The target is the bacterial glycine cleavage system H protein.

Target sequence: MKFTDSHEWIEIESNQTGIVGVSIFAQKELGDVVYVELPTIGKQVNEGQEVAVLESTKAAADVYSPVSGTIIAVNEMLNKAPELINQSPEKDGWIFKIGLSNPAELDLLMDSTEYQAMLNGA

Starting nanobody sequence: EVQLVESGGGLVQPGRSLTLSCAASGSTLSNYYVGWYRQAPGKQRELVAAIVAEFPRYADSVKGRFTISRDNAKNSIYLQMNSLRPEDTALYYCARPGDSNPGKRYWGQGTQVTVSS

Computed backbone of the complex, before any changes:
Amino acid sequence: MKFTDSHEWIEIESNQTGIVGVSIFAQKELGDVVYVELPTIGKQVNEGQEVAVLESTKAAADVYSPVSGTIIAVNEMLNKAPELINQSPEKDGWIFKIGLSNPAELDLLMDSTEYQAMLNGA
Amino acid sequence: EVQLVESGGGLVQPGRSLTLSCAASGSTLSNYYVGWYRQAPGKQRELVAAIVAEFPRYADSVKGRFTISRDNAKNSIYLQMNSLRPEDTALYYCARPGDSNPGKRYWGQGTQVTVSS
């Protein structure tokens, strides 16, 4: 699992597909999620582009893509149960899947040790 | 309140070196994910090097030529750029994550690097 400086995670599947969500830290800071604006399947995005919006009781937050690619799936369960992002942020609370167009971008992301070091220093 | 100021850019010949500096005020840079980005005319801004804690990382296009470092006492990060090529010509920015919204980074004004005969 790799992390961004904006608190997204990506986990790679075996076919150059990535699963993307927000970290445990991110959902704690955001609060109770009440609505998710999911991206359109087939959309091409660049690394760092806004892809989804999470709305909580406290605020709205953009979700940025960790990598460049094409949106290939979305978690439609979030339409009915946006609280999955709070309850299971790094598992069932996944937001979208992306087909990677530039796998080398993963080398710029943080592993778990580096991400924890950032959180502890911030 | 948070300000980032880049310096050290210039016009240089291919094969030469430059050192870029980024000084912060209004916030410390220690332990943040801090990065050097560049934007060439007509291209998207790209991350070229970043550092978090003691862990640097580099884009493939600059590995072995560029070195990022941090001096916590001076609240600064640096980019040593060796063996410069014309394709390194760009406006170079430093950035750190935003406080309330990390995706809305604090950016400097940028420093121009031009590599040309």
């Amino acid at each position: 699992m790799k992390f961004t400086d904006s608190h997204e995670w990506i986990e790679i599947e075996s076919n150059q597909t990535g699963i993307v969500g927000v970290s445990i830290f991110a959902q704690k800071e955001l609060g109770d999620v009440v609505y998710v604006e999911l991206p359109t399947i087939g959309k091409q995005v660049n690394e760092g582009q806004e892809v989804a919006v999470l709305e909580s009781t406290k605020a709205a937050a953009d979700v940025y893509s960790p990598v460049s690619g094409t949106i290939i799936a979305v978690n439609e369960m979030l339409n009915k149960a946006p609280e999955l992002i709070n309850q299971s942020p790094e598992k069932d609370g996944w937001i979208f899947k992306i087909g990677l167009s530039n796998p080398a971008e993963l080398d710029l992301l943080m592993d778990s040790t580096e991400y924890q070091a950032m959180l502890n220093g911030a | 309140e948070v300000q980032l100021v880049e310096s050290g850019g210039g016009l240089v010949q291919p094969g030469r070196s430059l050192t870029l500096s980024c000084a912060a005020s209004g916030s410390t840079l220690s332990n943040y994910y801090v990065g050097w980005y560049r934007q060439a005319p007509g291209k998207q801004r790209e991350l070229v090097a970043a550092i978090v804690a003691e862990f640097p990382r580099y884009a493939d296009s600059v590995k072995g030529r560029f070195t990022i470092s941090r001096d916590n006492a001076k609240n600064s990060i640096y980019l040593q750029m060796n063996s410069l090529r014309p394709e390194d010509t760009a406006l170079y920015y430093c950035a750190r994550p935003g406080d309330s919204n990390p995706g809305k980074r604090y950016w400097g004004q940028g420093t121009q690097v031009t590599v040309s005969s």

All structures and binding effects described here are computed, and none has been measured.

What does Y33N, in the nanobody's CDR1, do to the starting baseline? It is predicted to diminish binding greatly. Y33 rests against target D5 and M110 and hydrogen bonds to the L108 backbone, whereas the candidate has no reliably modelled placement. Asparagine is probably too short to fill the ring's role.

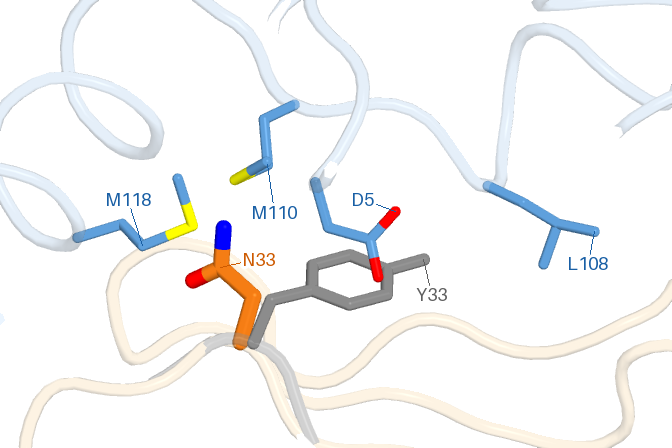
Y33N overlaid on the earlier pose near target D5, L108 and M110, with the old side chain gray, the new one orange and target residues blue. In every panel, a dashed line is a polar contact in that particular model; the text goes by what most predictions agree on, which may be fewer bonds.

How does N101V+R105K, in CDR3, fare? The pair is computed to be favorable and becomes the baseline. N101 only grazed target Y64, but V101 nestles against target H7, F25, A26 and E29. K105 preserves the salt bridge to target D5. The new nonpolar packing plausibly outweighs contacts lost with target S6, L108 and M118, although neither mutation is tested alone.

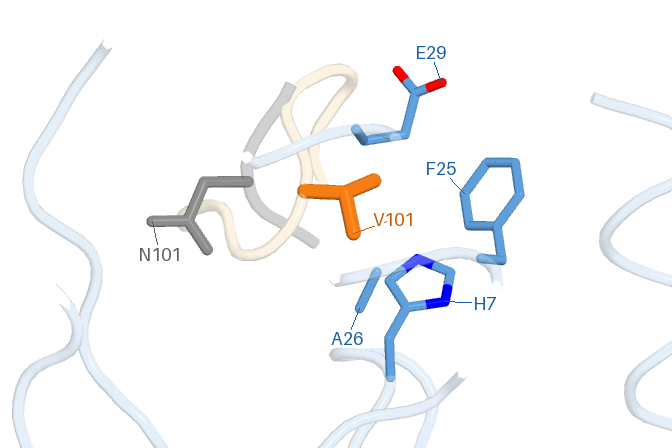
N101V among target H7, F25, A26 and E29, with the old binder overlaid on the new pose.

What follows from V101R at the same CDR3 site? Predicted binding diminishes, so valine stays. Arginine forms a salt bridge with target E8 and hydrogen bonds to the S6 and D62 backbones, but gives up H7, F25 and E29. These polar links apparently fail to repay the lost packing.

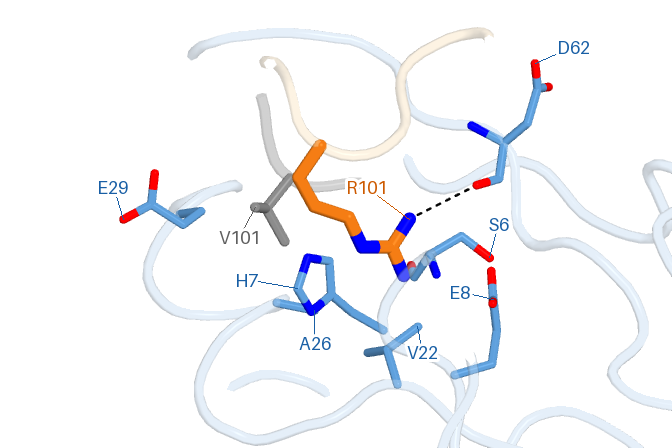
V101R with target S6, H7, E8, A26, E29 and D62.

What is the effect of Y58P in CDR2? It is computed to be strongly unfavorable. Y58 hardly reaches target L108, yet the candidate has no dependable bound structure. So slight a contact does not explain this; proline may distort the backbone beside binder R57, which engages target L108, L109 and E114.

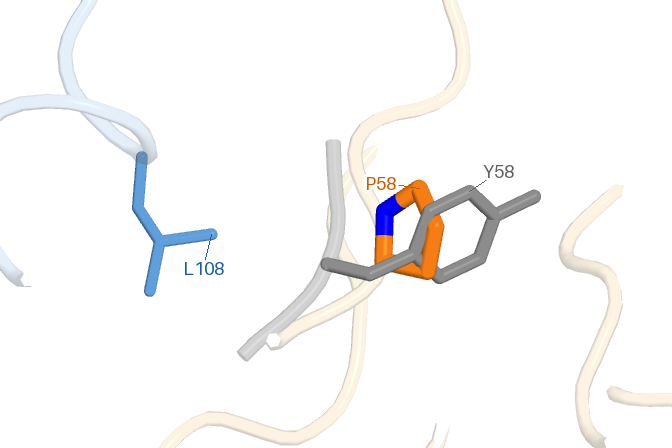
Y58P beside target L108.

Back in CDR1, how does Y33R compare with the baseline? It is predicted to diminish binding. Arginine retains tyrosine's contacts with target D5, M110 and L108, but a flexible, charged chain may suit this patch less well than a ring. Among other shifts, binder R57 approaches the like-charged target K2, and binder Y32 leaves target A122.

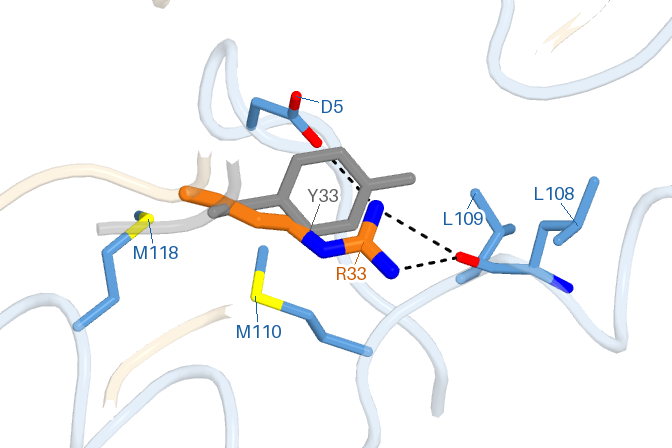
Y33R with target D5, L108 and M110.

What happens with V52R+P97M, spanning CDR2 and CDR3? Computed binding diminishes sharply. In the baseline, V52 lies against target M110 and E114, and P97 against target D5. The candidate cannot be placed with confidence. Longer side chains may crowd these sites, though either mutation could be responsible.

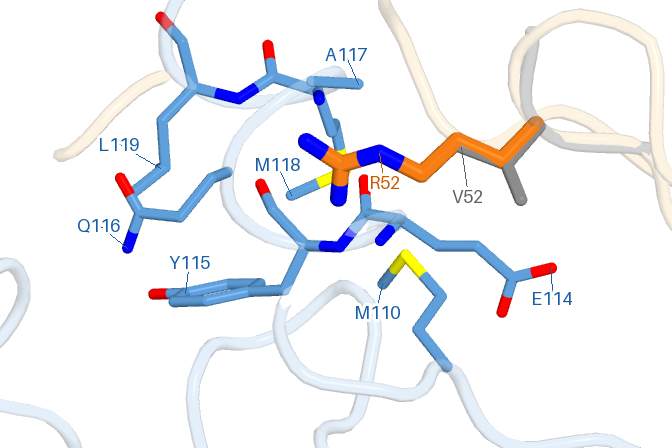
V52R overlaid on the earlier pose near target M110, E114 and M118.

How does CDR3 respond to V101N+P102G? The combination is computed to be highly unfavorable. N101 touches target A26 and bonds to its backbone, but abandons H7, F25 and E29. G102 trades proline's packing against target A61 for a backbone hydrogen bond to Y64. Reduced nonpolar contact and a looser loop are likely costs.

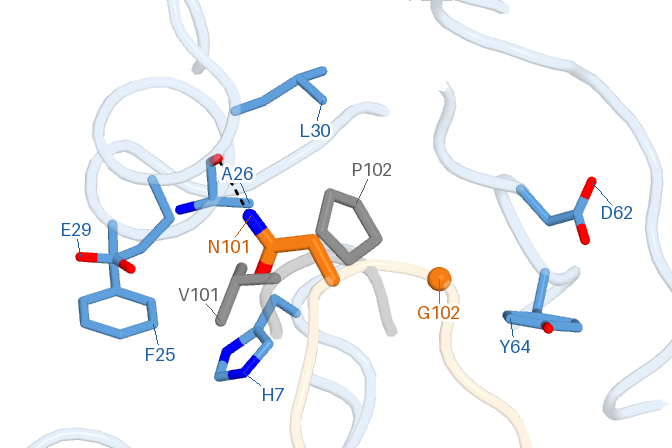
V101N+P102G with target H7, F25, A26, E29 and Y64.

What does F55V do in CDR2? It is predicted to boost binding and is carried forward. F55 leaned on target E114, which valine scarcely reaches. No new contact accounts for the gain; perhaps a bulky ring is a poor neighbor for a glutamate that pairs with binder R57.

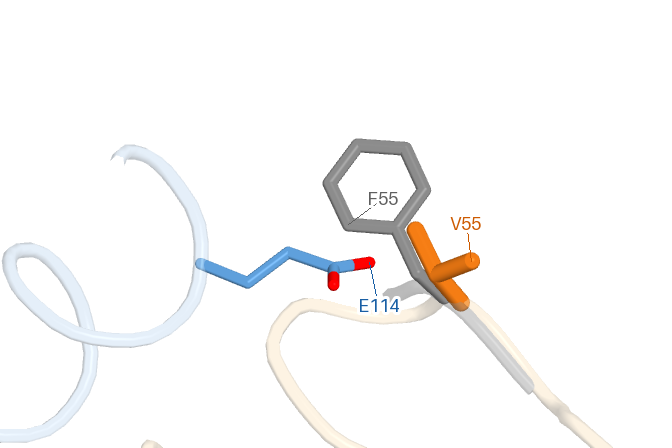
F55V beside target E114.

What comes of N31G+P102I, in CDR1 and CDR3? This candidate is computed to be favorable, and both mutations join the baseline. G31 largely relinquishes asparagine's contact with target G121. I102 covers target A59 and A61, where proline also met A60, and binder K104 gains a salt bridge to target D62. That bridge and isoleucine's fit against the alanines may help, but the credit cannot be divided.

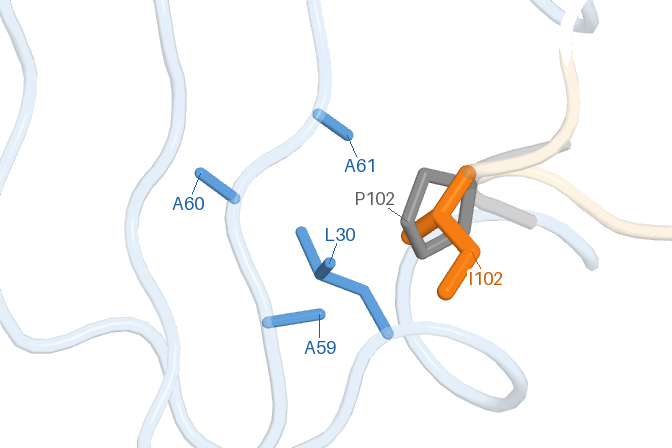
P102I with target L30, A59, A60 and A61.

Where does V101R+I102G, within CDR3, leave the design? Binding is predicted to diminish. R101 finds no lasting partner, whereas valine sat against target H7, A26, E29 and L30. G102 merely brushes target A61, D62 and Y64 in place of isoleucine's packing on A59 and A61. Removing both hydrophobic side chains probably loosens the loop's hold.

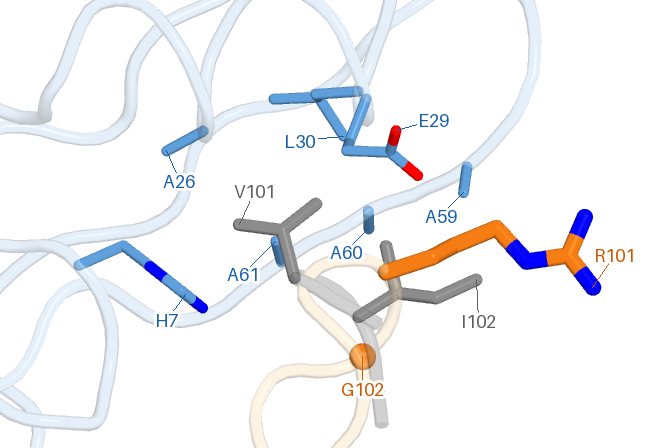
V101R+I102G with target H7, A26, E29, L30, A59 and A61.

How about G31R+P97A, in CDR1 and CDR3? The computed effect is very unfavorable. R31 restores packing with target G121 and A97 still meets target D5, but binder K104 loses its bridge to target D62. The local contacts explain little; losing proline's rigidity may shift CDR3, although arginine could also contribute.

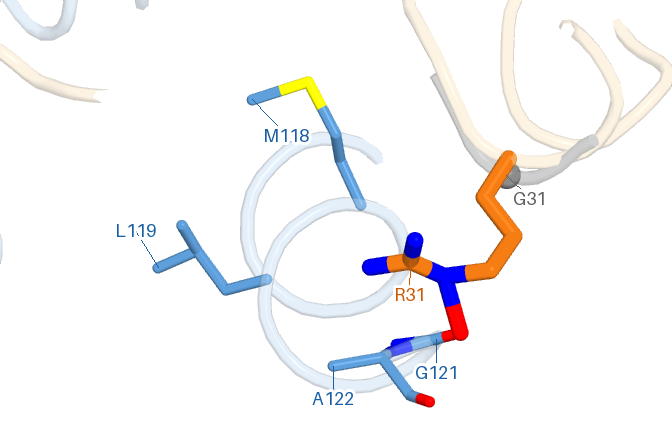
G31R near target M118, L119, G121 and A122.

What results from V55F+V101R, in CDR2 and CDR3? Together they are predicted to diminish binding substantially. F55 returns to target E114, R101 keeps target A26 and E29 but loses H7 and L30, and binder K104 no longer bridges to target D62. This agrees with the earlier single mutations, which favored valine at each position.

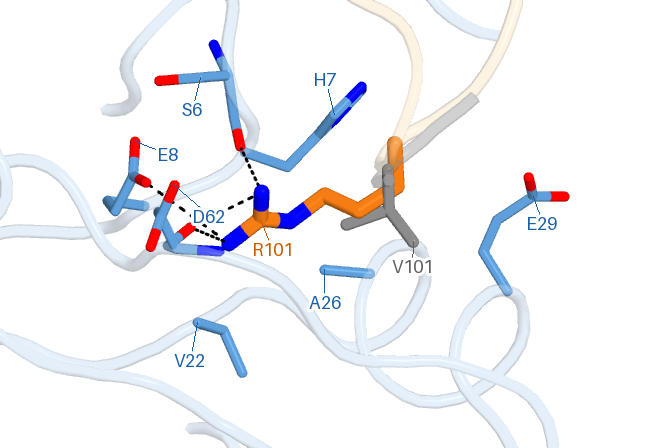
V101R near target H7, A26, E29 and D62.

How does V52Y alone, in CDR2, perform? It is computed to be severely unfavorable. Valine's fit against target M110 and E114 gives way to a complex with no trustworthy arrangement. Taken with the candidate containing V52R, this suggests that position 52 has little room for a large side chain.

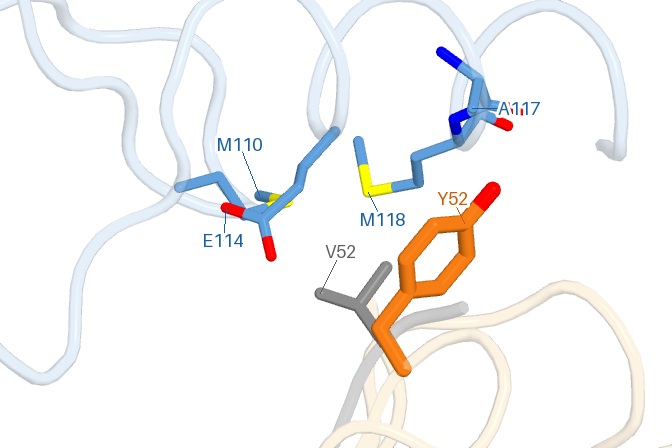
V52Y with target M110, E114, A117 and M118.

What does Y33M+P97Y, across CDR1 and CDR3, bring? Predicted binding diminishes steeply. Y33 and P97 both bordered target D5, with Y33 also engaging M110 and L108, and the candidate's placement is uncertain. Methionine lacks tyrosine's ring and hydroxyl, while tyrosine at 97 may crowd the site; their effects are not separated.

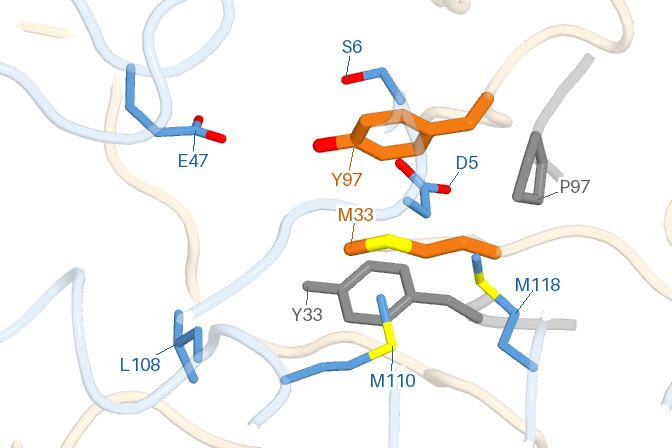
Y33M+P97Y with target D5, S6, L108 and M110.

What is the outcome of V101Y in CDR3? It is computed to be roughly neutral, and the baseline keeps valine. Tyrosine maintains contact with target H7, A26, E29 and L30, adds A61, and hydrogen bonds through its backbone to E29. The site seems to accommodate a ring, but extra contacts need not improve predicted binding.

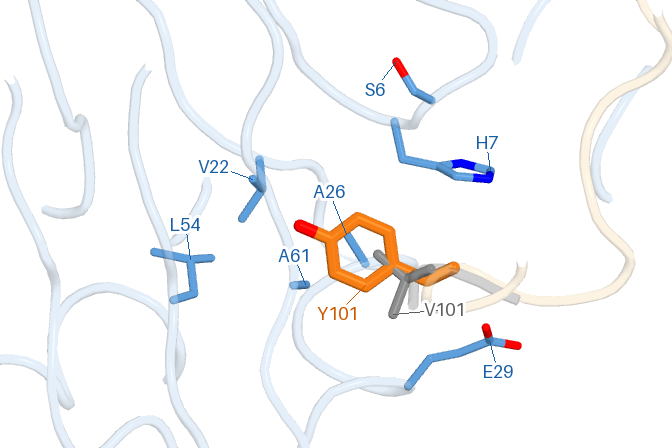
V101Y with target H7, A26, E29 and A61.

How does V101I+K104R, also in CDR3, compare? Predicted binding is essentially unchanged, so neither mutation is kept. I101 retains target A26 and L30 while exchanging H7 and E29 for V22 and A61. R104 preserves lysine's links to target D62 and Y64 and adds a salt bridge to E50. Both mutations conserve side-chain character, which may explain the tie.

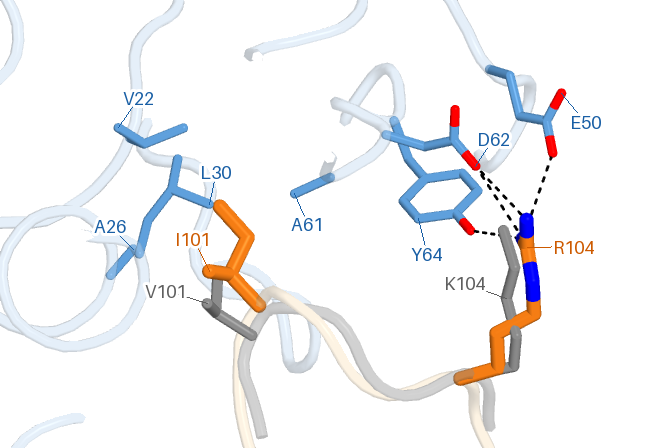
V101I+K104R with target V22, A26, L30, E50, A61, D62 and Y64.

The best design overall carries N31G+F55V+N101V+P102I+R105K, a combination predicted to boost binding greatly over the start.

Final sequence: EVQLVESGGGLVQPGRSLTLSCAASGSTLSGYYVGWYRQAPGKQRELVAAIVAEVPRYADSVKGRFTISRDNAKNSIYLQMNSLRPEDTALYYCARPGDSVIGKKYWGQGTQVTVSS

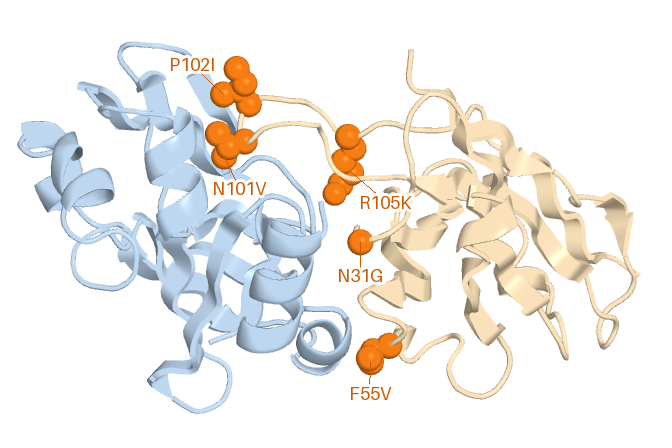
The final complex, with the target pale blue, the binder pale orange and side chains that differ from the start as orange spheres.

Against this target, the predictions favor tyrosine at binder position 33, spanning target D5, M110 and the L108 backbone, and a compact valine at 52 against target M110 and E114. Valine is preferred to phenylalanine at 55. Binder R57 pairs with target E114, while framework L47 and K63 meet target L108 and D107, although these three binder positions are never varied.

In CDR3, they favor an uncharged, largely hydrophobic residue at 101 against target A26 and L30: valine serves, and tyrosine or isoleucine appears comparable. The best design also has isoleucine at 102 against target A59 and A61, proline at 97, and positive charges at 104 and 105 for target D62 and D5, though these positions are tested only in paired mutations.

The predictions argue against asparagine or arginine at 33 or 101, bulky residues at 52 and proline at 58. On the less direct evidence of paired mutations, they also discourage glycine at 102 and replacing P97.